# Minibinder Mutants Against Ribosomal Protein P2 from Methylophilus

The target was ribosomal protein P2 from Methylophilus, in the form of this sequence: MGLFDSVAGAMMNKVMGDKGPLAKLAMELFQQYGGLPGILQTLKNGGLSQQVDSWVGKGANMNVNADQIGAALGSSVLAGIAAKLNMTTDELSDKIAEYLPDVVNQLTPNGVVENNPALIMSRLMGMLK
The starting minibinder, which served as the first reference, had this sequence: SAEELYRRRIKYALDRLGIKEEELSEDEYEFLYKMAEFPSGSPPEDVYNVLKQLLERVMEEKAKQ

Structure prediction before any mutation:
Amino acid sequence: MGLFDSVAGAMMNKVMGDKGPLAKLAMELFQQYGGLPGILQTLKNGGLSQQVDSWVGKGANMNVNADQIGAALGSSVLAGIAAKLNMTTDELSDKIAEYLPDVVNQLTPNGVVENNPALIMSRLMGMLK
Amino acid sequence: SAEELYRRRIKYALDRLGIKEEELSEDEYEFLYKMAEFPSGSPPEDVYNVLKQLLERVMEEKAKQ
């Protein structure tokens, strides 16, 4: 069930201001794919292991594009998330491709992918101030 | 129960921050509940830090009204 299907969605927009949509996008992805570890494993299974490793490691982040995101995460699943966020699947894939490398890098200080949802949420909220 | 756990975590955060539960609207409390539910398997202090950040933003937004 969607994390932001009513009151929670409206409240997220209220408390996060112009960062509300990005926060909601991130939380929907976490819920759908099993948090940060689940998203990264799904991307690796979809052929993006080098890209994921570059985001978690030191050095320059490798880029991805919307087609790679759609292929790895599943366009049918992304369509469901996109509908919840009032955007097209293509728009969602573009935003994920644009933001994901930096967001993952900042959520994995010291190259550690935490399996601690509260810690990841805290880092995300700190990023989006 | 899980529900009792989330309510206790919210009460703990409110008490630590000196915020009375009556200061929150039903919508604000429901928001905190959902946000406490998401990280439910995390250590208690980490869940507190999430709730603290959310409460700070909620209270800041209320002050603008």
């Amino acid at each position: 069930m969607g994390l932001f299907d009513s009151v929670a969605g409206a409240m997220m927009n209220k408390v996060m201001g112009d960062k509300g949509p990005l926060a909601k996008l991130a939380m929907e992805l976490f819920q759908q794919y099993g948090g940060l570890p689940g998203i990264l494993q799904t991307l690796k299974n979809g052929g993006l292991s080098q890209q994921v490793d570059s985001w978690v490691g030191k050095g320059a982040n490798m880029n991805v594009n919307a087609d790679q995101i759609g292929a790895a995460l599943g366009s049918s699943v992304l369509a469901g998330i996109a509908a919840k966020l009032n955007m097209t699947t293509d728009e969602l894939s573009d935003k994920i491709a644009e933001y994901l490398p930096d967001v993952v890098n900042q959520l994995t200080p010291n190259g550690v992918v935490e399996n601690n949802p509260a810690l990841i949420m805290s880092r995300l909220m700190g990023m989006l101030k | 129960s899980a529900e009792e756990l989330y309510r206790r975590r919210i009460k703990y955060a409110l008490d630590r921050l000196g915020i009375k539960e009556e200061e929150l609207s039903e919508d604000e409390y429901e928001f905190l509940y959902k946000m406490a539910e998401f990280p439910s398997g995390s250590p208690p202090e980490d869940v507190y830090n999430v709730l603290k950040q959310l409460l700070e933003r909620v209270m800041e937004e209320k002050a603008k009204q």
Every structure and every binding effect described here was computed, not measured, and any of them could be wrong.

1. The first mutant combined aspartate 27 to methionine with lysine 34 to leucine, both in the binder's helix 2. If the predicted effect on binding had to be summed up in a word, it would be worse, and by a large margin; the reference was kept. In the reference, binder Asp27 lay against target Val7, and binder Lys34 formed a salt bridge with target Asp5. Both mutations exchanged a charged side chain for a nonpolar one. The model could not settle on a reliable placement for the mutant, so its new contacts cannot be read, and the pair does not show which mutation did the harm.

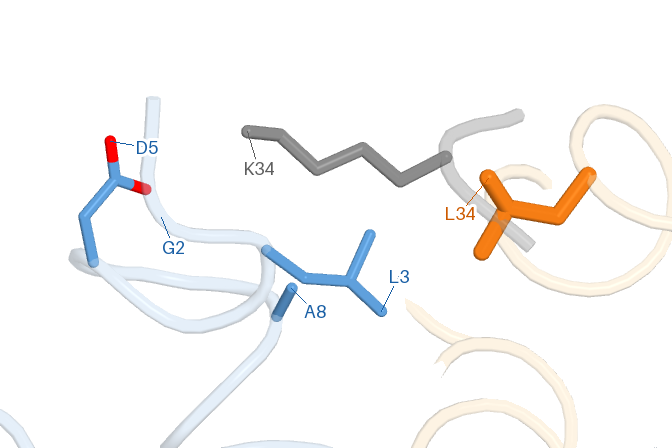
Lysine 34 to leucine, with the old side chain in gray, the new one in orange and target residues including Leu3, Asp5 and Ala8 in blue; the mutant is laid onto the earlier design's pose. Here and below, any dashes link polar atoms that lie close in one sampled model; the discussion ignores those that don't recur across predictions.

2. The second mutant carried glutamate 30 to proline in helix 2 and glutamate 61 to lysine in helix 3. The model suggested that this pair strongly hindered recognition of the target, and the reference stayed in place. Binder Glu30 had made only slight contact with target Val7, while binder Glu61 had rested against target Lys14. No trustworthy pose emerged for the mutant. A plausible reason is the proline, which cannot supply the usual backbone hydrogen bond within a helix and may have disturbed helix 2. The change at position 61 was made at the same time, however, and may have contributed.

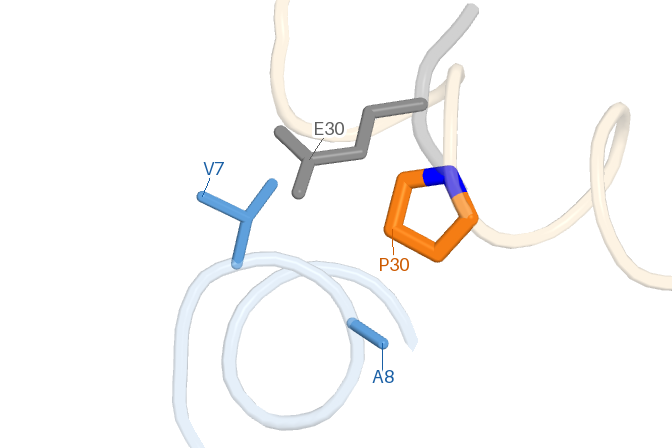
Glutamate 30 to proline near target Val7 and Ala8, with the mutant laid onto the earlier design's pose.

3. The third mutant joined glutamine 53 to lysine and arginine 57 to proline, both in helix 3. Predicted binding went down, and steeply, so the reference did not change. Binder Gln53 had hydrogen-bonded to target Ser122 and packed against Met125; Lys53 kept only the Met125 contact. Binder Arg57 had reached target Val15, Met16 and Lys129 and hydrogen-bonded to the backbone of Met125, whereas Pro57 touched only Val15. New contacts from binder Met35 to target Met12 and Met27 did not make up the difference. The likelier cause is the loss of arginine's long, hydrogen-bonding side chain, though the two mutations were not separated.

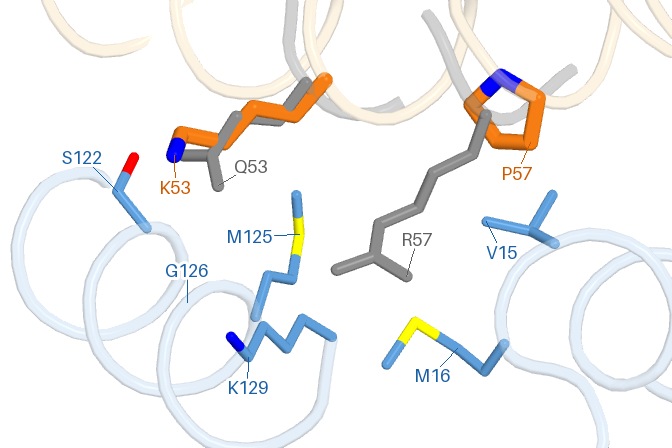
Arginine 57 to proline and glutamine 53 to lysine, with target residues including Val15, Met16, Ser122, Met125 and Lys129.

4. The fourth mutant paired glutamate 30 to isoleucine in helix 2 with aspartate 46 to serine at helix 3. The predicted effect was neutral for binding, and the reference was retained. Ile30 packed against target Val7, which Glu30 had only grazed. At position 46, the aspartate had hydrogen-bonded to target Asn116; the serine kept that bond and also lay against Ala118. Binder Gln53 gained a packing contact with target Ser122. Serine is polar, as aspartate is, which may explain why the link to Asn116 survived. The added contacts brought no clear predicted gain.

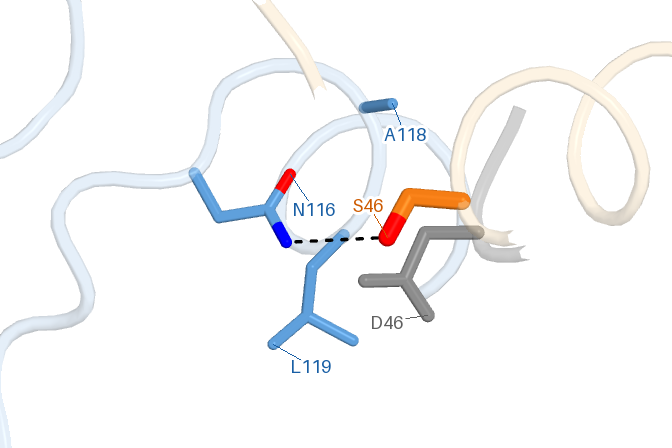
Aspartate 46 to serine beside target Asn116, Ala118 and Leu119.

5. The fifth mutant brought together phenylalanine 31 to leucine and proline 39 to isoleucine, both in helix 2. Relative to the reference, it seemed to favor complex formation with the target, and this predicted improvement made it the new reference, with both mutations carried forward. Phe31 had packed against target Met11, Met12 and Val15; Leu31 touched Phe4, Met11 and Met12. Ile39 kept proline's contacts with target Pro117 and Ala118 but not the one with Met121. Around them, binder Lys34 exchanged its salt bridge with Asp5 for packing against Phe4, Met35 reached Met27, and Val50 moved from Met125 to Ser122. Compact, flexible aliphatic side chains may fit this methionine-rich surface more closely, but the pair does not divide the credit.

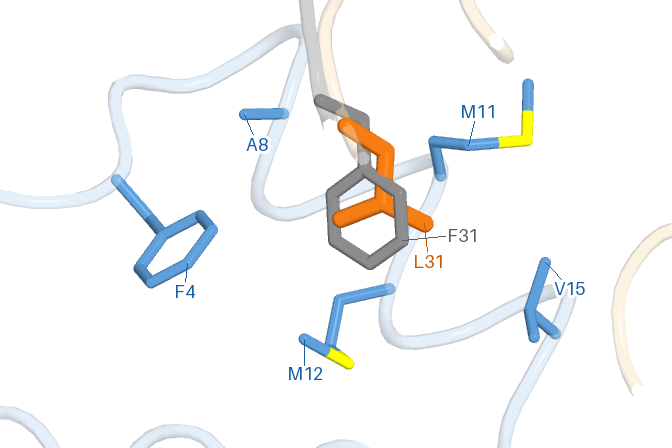
Phenylalanine 31 to leucine among target Phe4, Ala8, Met11, Met12 and Val15.

6. The sixth mutant combined methionine 35 to leucine in helix 2 with glutamine 53 to isoleucine in helix 3. In a word, the predicted result was worse, and the reference stood. Binder Met35 had packed against target Met27 and Met121, while Leu35 held only Met121. Ile53 still lay against target Ser122 and Met125 but had lost glutamine's hydrogen bond to Ser122. Leucine is shorter than methionine, which may be why the contact with Met27 disappeared. How much each mutation cost remains unknown.

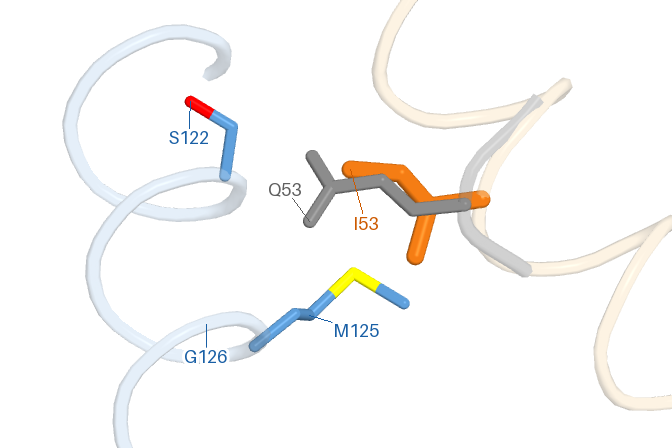
Glutamine 53 to isoleucine facing target Ser122, Met125 and Gly126.

7. The seventh mutant placed two mutations in helix 3: valine 50 to proline and glutamine 53 to aspartate. The model suggested that they left recognition of the target about as it was, and the reference was not replaced. Pro50 kept valine's contacts with target Ala118 and Met121 but gave up Ser122. Asp53 retained the packing against Met125 and lost both the hydrogen bond and the packing to Ser122. On contacts alone, a decline would have been expected; nothing in them explains why the predicted binding held.

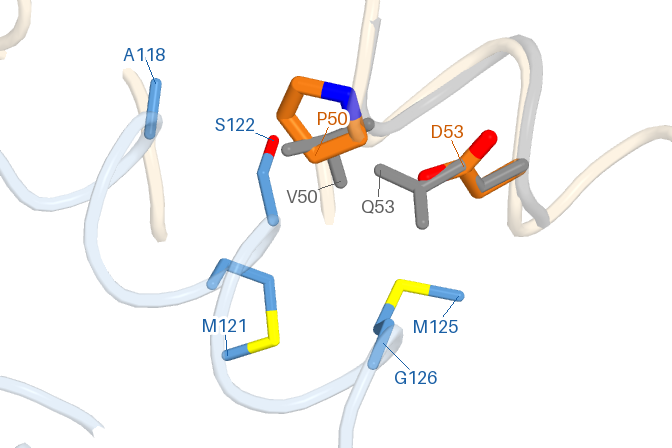
Valine 50 to proline and glutamine 53 to aspartate, with target residues including Ala118, Met121, Ser122 and Met125.

8. The eighth mutant carried leucine 31 to tryptophan in helix 2 and valine 47 to isoleucine in helix 3. Predicted binding went down, so the reference was kept. Leu31 had touched target Phe4, Met11 and Met12; Trp31 left Phe4 and spread over Ala8, Met11, Met12 and Val15. Nearby, binder Lys34 recovered its salt bridge with target Asp5 but left Phe4, and Met35 exchanged Met121 for Met12. Position 47 only grazed target Ala118 before and after. Tryptophan's bulk may have pushed its neighbors out of favorable positions, outweighing its own wider contact.

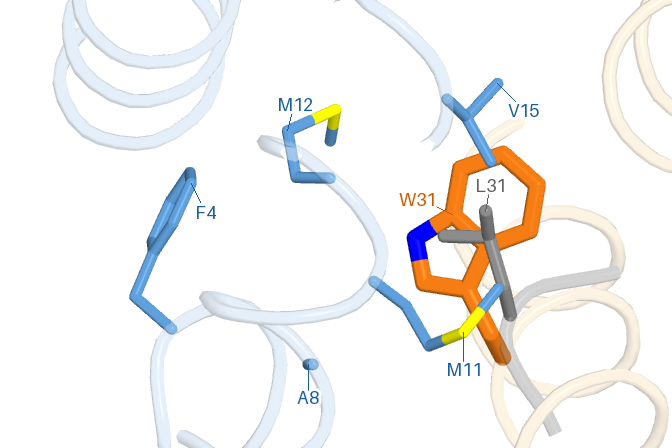
Leucine 31 to tryptophan with target Phe4, Ala8, Met11, Met12 and Val15.

9. The ninth mutant paired glutamine 53 to histidine with glutamate 61 to tryptophan, both in helix 3. The predicted effect was strongly unfavorable for binding, and the reference remained. The binder also took up a different pose. Gln53 had engaged target Ser122 and Met125, but His53 lay against Ala8 and Met11. Glu61 had rested near target Lys14, whereas Trp61 packed against Pro117, Ala118 and Met121. The large, nonpolar tryptophan may have drawn the binder into the new arrangement, though the histidine could have played a part.

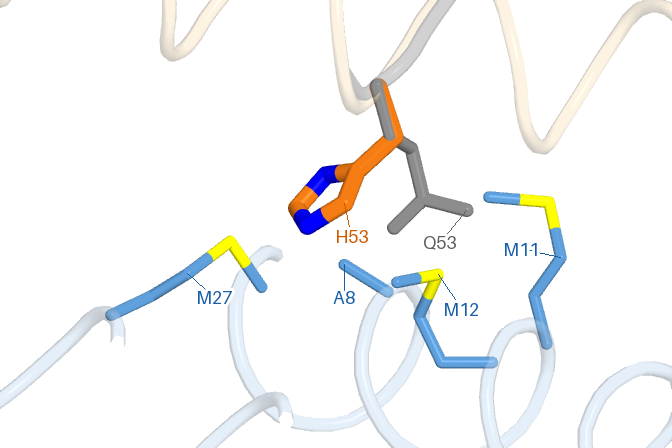
Glutamine 53 to histidine near target Ala8, Met11, Met12 and Met27, with the old binder laid onto the new pose.

10. The tenth mutant joined phenylalanine 38 to methionine in helix 2 and serine 42 to threonine in the following loop. Relative to the reference, the pair seemed to disfavor complex formation, and neither mutation was adopted. Phe38 had packed against target Leu3, Met27, Phe30 and Met121; Met38 kept Leu3 and Met121 and gained Phe4, but lost Met27 and Phe30. Ser42 had hydrogen-bonded to target Asn116 and to the backbone of Ala118. Thr42 made neither bond, only packing against Asn116, Pro117 and Ala118. Methionine lacks phenylalanine's broad aromatic ring, a possible reason for the narrower contact at position 38, but the lost hydrogen bonds may matter as well.

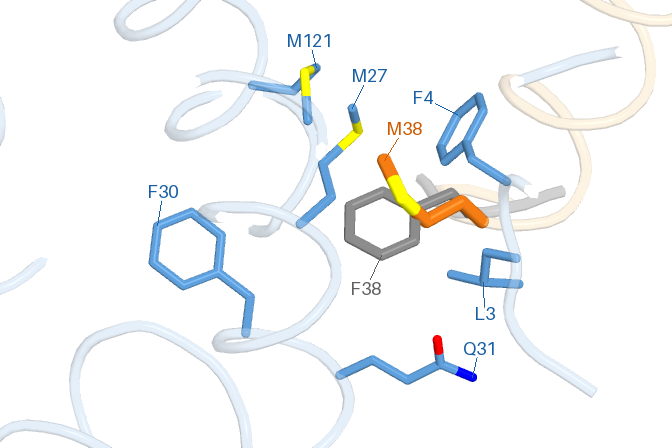
Phenylalanine 38 to methionine, with target residues including Leu3, Phe4, Met27, Phe30 and Met121.

11. The eleventh mutant combined glutamate 30 to arginine with lysine 34 to valine, both in helix 2. In a word, the predicted outcome was better. The mutant became the new reference, and both mutations were carried forward. Glu30 had made no steady contact with the target; Arg30 formed a salt bridge with target Asp5 and packed against Val7. Lys34 had touched Phe4, while Val34 lay against Leu3, Phe4 and Ala8. Binder Leu31 lost its contact with Phe4. Arginine's positive charge suits the acidic Asp5, which offers a likely reason for part of the gain, although the valine cannot be judged separately.

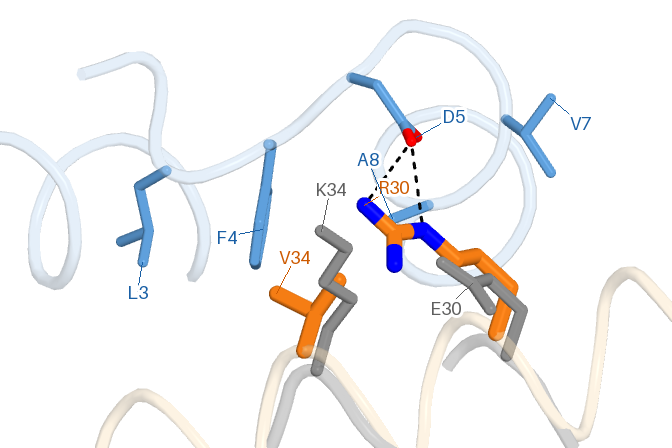
Lysine 34 to valine and glutamate 30 to arginine, with target residues including Leu3, Phe4, Asp5 and Val7.

12. The twelfth mutant carried glutamate 37 to arginine in helix 2 and glutamine 53 to methionine in helix 3. The model suggested that the pair enhanced recognition of the target, so it became the reference with both mutations included. Glu37 had no steady target contact, and Arg37 only brushed Leu3. Met53 kept glutamine's packing against target Ser122 and Met125 but gave up its hydrogen bond to Ser122. Binder Ile39 regained Met121, while Val34 lost Ala8. Methionine's long, nonpolar side chain may suit the surface beside Met125, but the contacts do not settle which mutation helped.

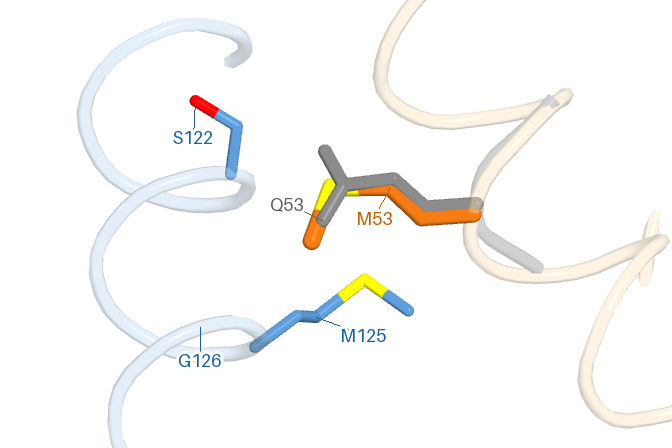
Glutamine 53 to methionine beside target Ser122, Met125 and Gly126.

13. The thirteenth mutant placed aspartate 27 to leucine and phenylalanine 38 to threonine together in helix 2. Predicted binding went down by a large margin, and the reference was unchanged. Leu27 kept aspartate's contact with target Val7 and added Met11. Thr38, by contrast, touched only Leu3, where Phe38 had also packed against Met27, Phe30 and Met121. Threonine is smaller and more polar than phenylalanine, so it probably could not fill the same nonpolar site. A contribution from position 27 cannot be excluded.

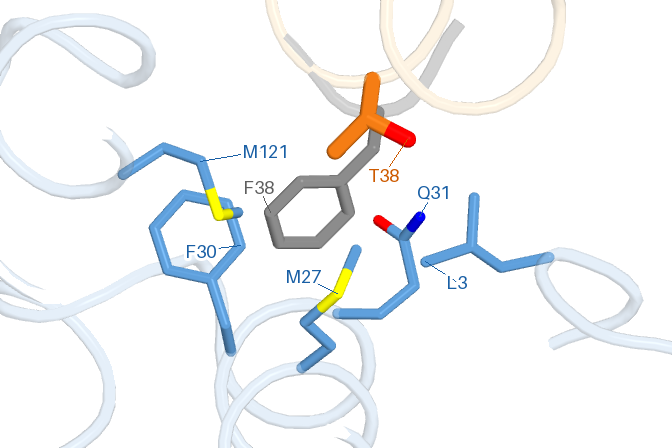
Phenylalanine 38 to threonine, with target residues including Leu3, Met27, Phe30 and Met121.

14. The fourteenth mutant paired proline 43 to lysine in the loop after helix 2 with valine 58 to threonine in helix 3. The predicted effect was strongly unfavorable for binding, and the reference was kept. Pro43 had made slight contact with target Asn116, and Val58 had packed against Val15. The mutant yielded no dependable pose, so its replacement contacts are unknown. Threonine is more polar than valine and may be a poorer neighbor for Val15, but that alone hardly accounts for so large a drop.

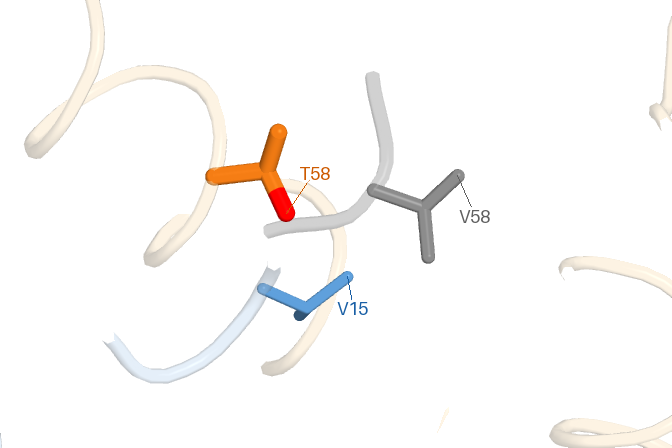
Valine 58 to threonine near target Val15, with the mutant laid onto the earlier design's pose.

15. The fifteenth mutant combined valine 34 to isoleucine with phenylalanine 38 to arginine, both in helix 2. Relative to the reference, it seemed to disfavor complex formation strongly, and the reference held. Ile34 preserved valine's contact with target Phe4. Arg38 kept Met27 and gained a hydrogen bond to target Gln31, but lost Leu3, Phe30 and Met121. Binder Ile39 also lost Met121. A charged side chain is poorly suited to a largely nonpolar site, which probably accounts for much of the predicted loss.

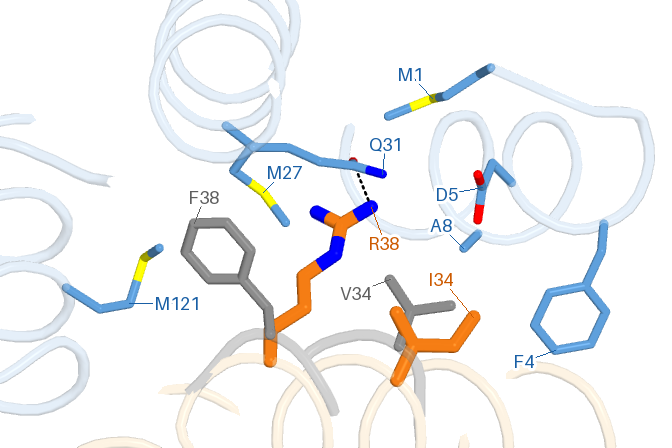
Phenylalanine 38 to arginine and valine 34 to isoleucine, with target residues including Phe4, Met27, Gln31 and Met121.

16. The sixteenth mutant carried isoleucine 39 to valine in helix 2 and methionine 53 to glutamine in helix 3. In a word, the predicted result was neutral, and the reference kept its isoleucine and methionine. Val39 preserved all of isoleucine's contacts, with target Pro117, Ala118 and Met121. Gln53 still packed against Ser122 and Met125 and added hydrogen bonds to the side chain and backbone of Ser122. Valine and isoleucine are both branched and nonpolar, which fits the unchanged contacts at position 39.

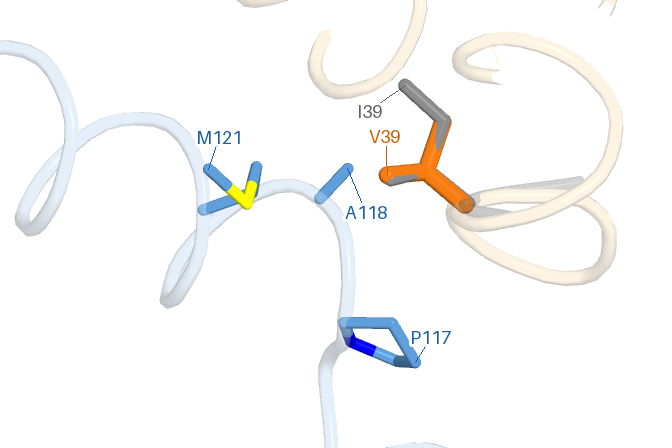
Isoleucine 39 to valine against target Pro117, Ala118 and Met121.

17. The seventeenth mutant joined leucine 31 to isoleucine and phenylalanine 38 to tyrosine, both in helix 2. The model suggested that they hindered recognition of the target, and the reference was not replaced. Leu31 had touched target Met11, Met12 and Val15; Ile31 gave up Met12 and gained Ala8. Tyr38 kept Leu3, Met27 and Met121 but lost Phe30, and binder Ile39 lost Met121. Tyrosine retains the aromatic ring but adds a polar hydroxyl group, which may be unwelcome in this nonpolar site. The isoleucine may share the blame.

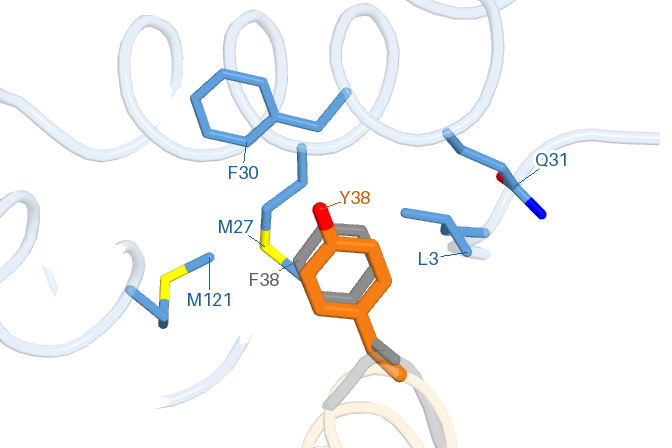
Phenylalanine 38 to tyrosine, with target residues including Leu3, Met27, Phe30 and Met121.

The overall best design was the twelfth mutant, which carried arginine 30, leucine 31, valine 34, arginine 37, isoleucine 39 and methionine 53. It was predicted to bind far better than the starting design, through a confidently modelled interface. Its sequence was: SAEELYRRRIKYALDRLGIKEEELSEDEYRLLYVMARFISGSPPEDVYNVLKMLLERVMEEKAKQ

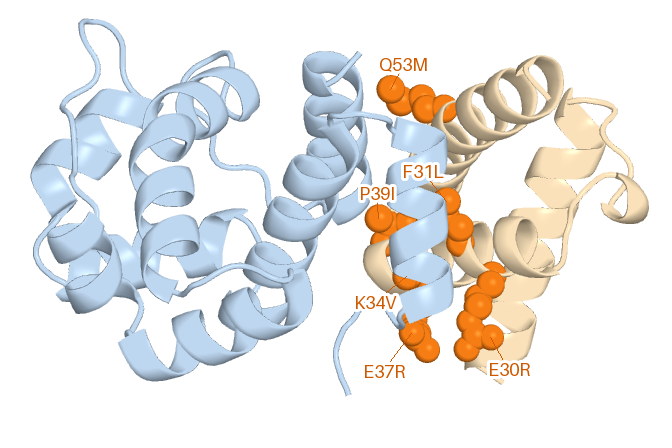
The whole final complex, with the target in pale blue, the binder in pale orange and the side chains that differ from the start shown as orange spheres.

The predictions favor a binder that lays a nonpolar face of helix 2 on this target. Phenylalanine at position 38 is the clearest requirement: methionine, threonine, arginine and tyrosine all appeared in weaker predicted mutants, though always with a second mutation. Leucine at 31 and methionine at 35 suit the neighboring methionines, and isoleucine or valine serves at 39. Near the target's Asp5, arginine at 30 is favored alongside valine at 34, while proline at 30 is best avoided.

On helix 3, Arg57 is worth keeping for its reach and its hydrogen bond to the backbone of Met125. Position 53 is more forgiving: methionine, glutamine and even aspartate were tolerated, whereas lysine, isoleucine and histidine appeared only in losing pairs. A small polar residue at 42 and a hydrogen-bonding one at 46 suit Asn116. Changes at Asp27 and Glu61 always accompanied large predicted losses, so both are safest left alone, even though their partners may have been responsible.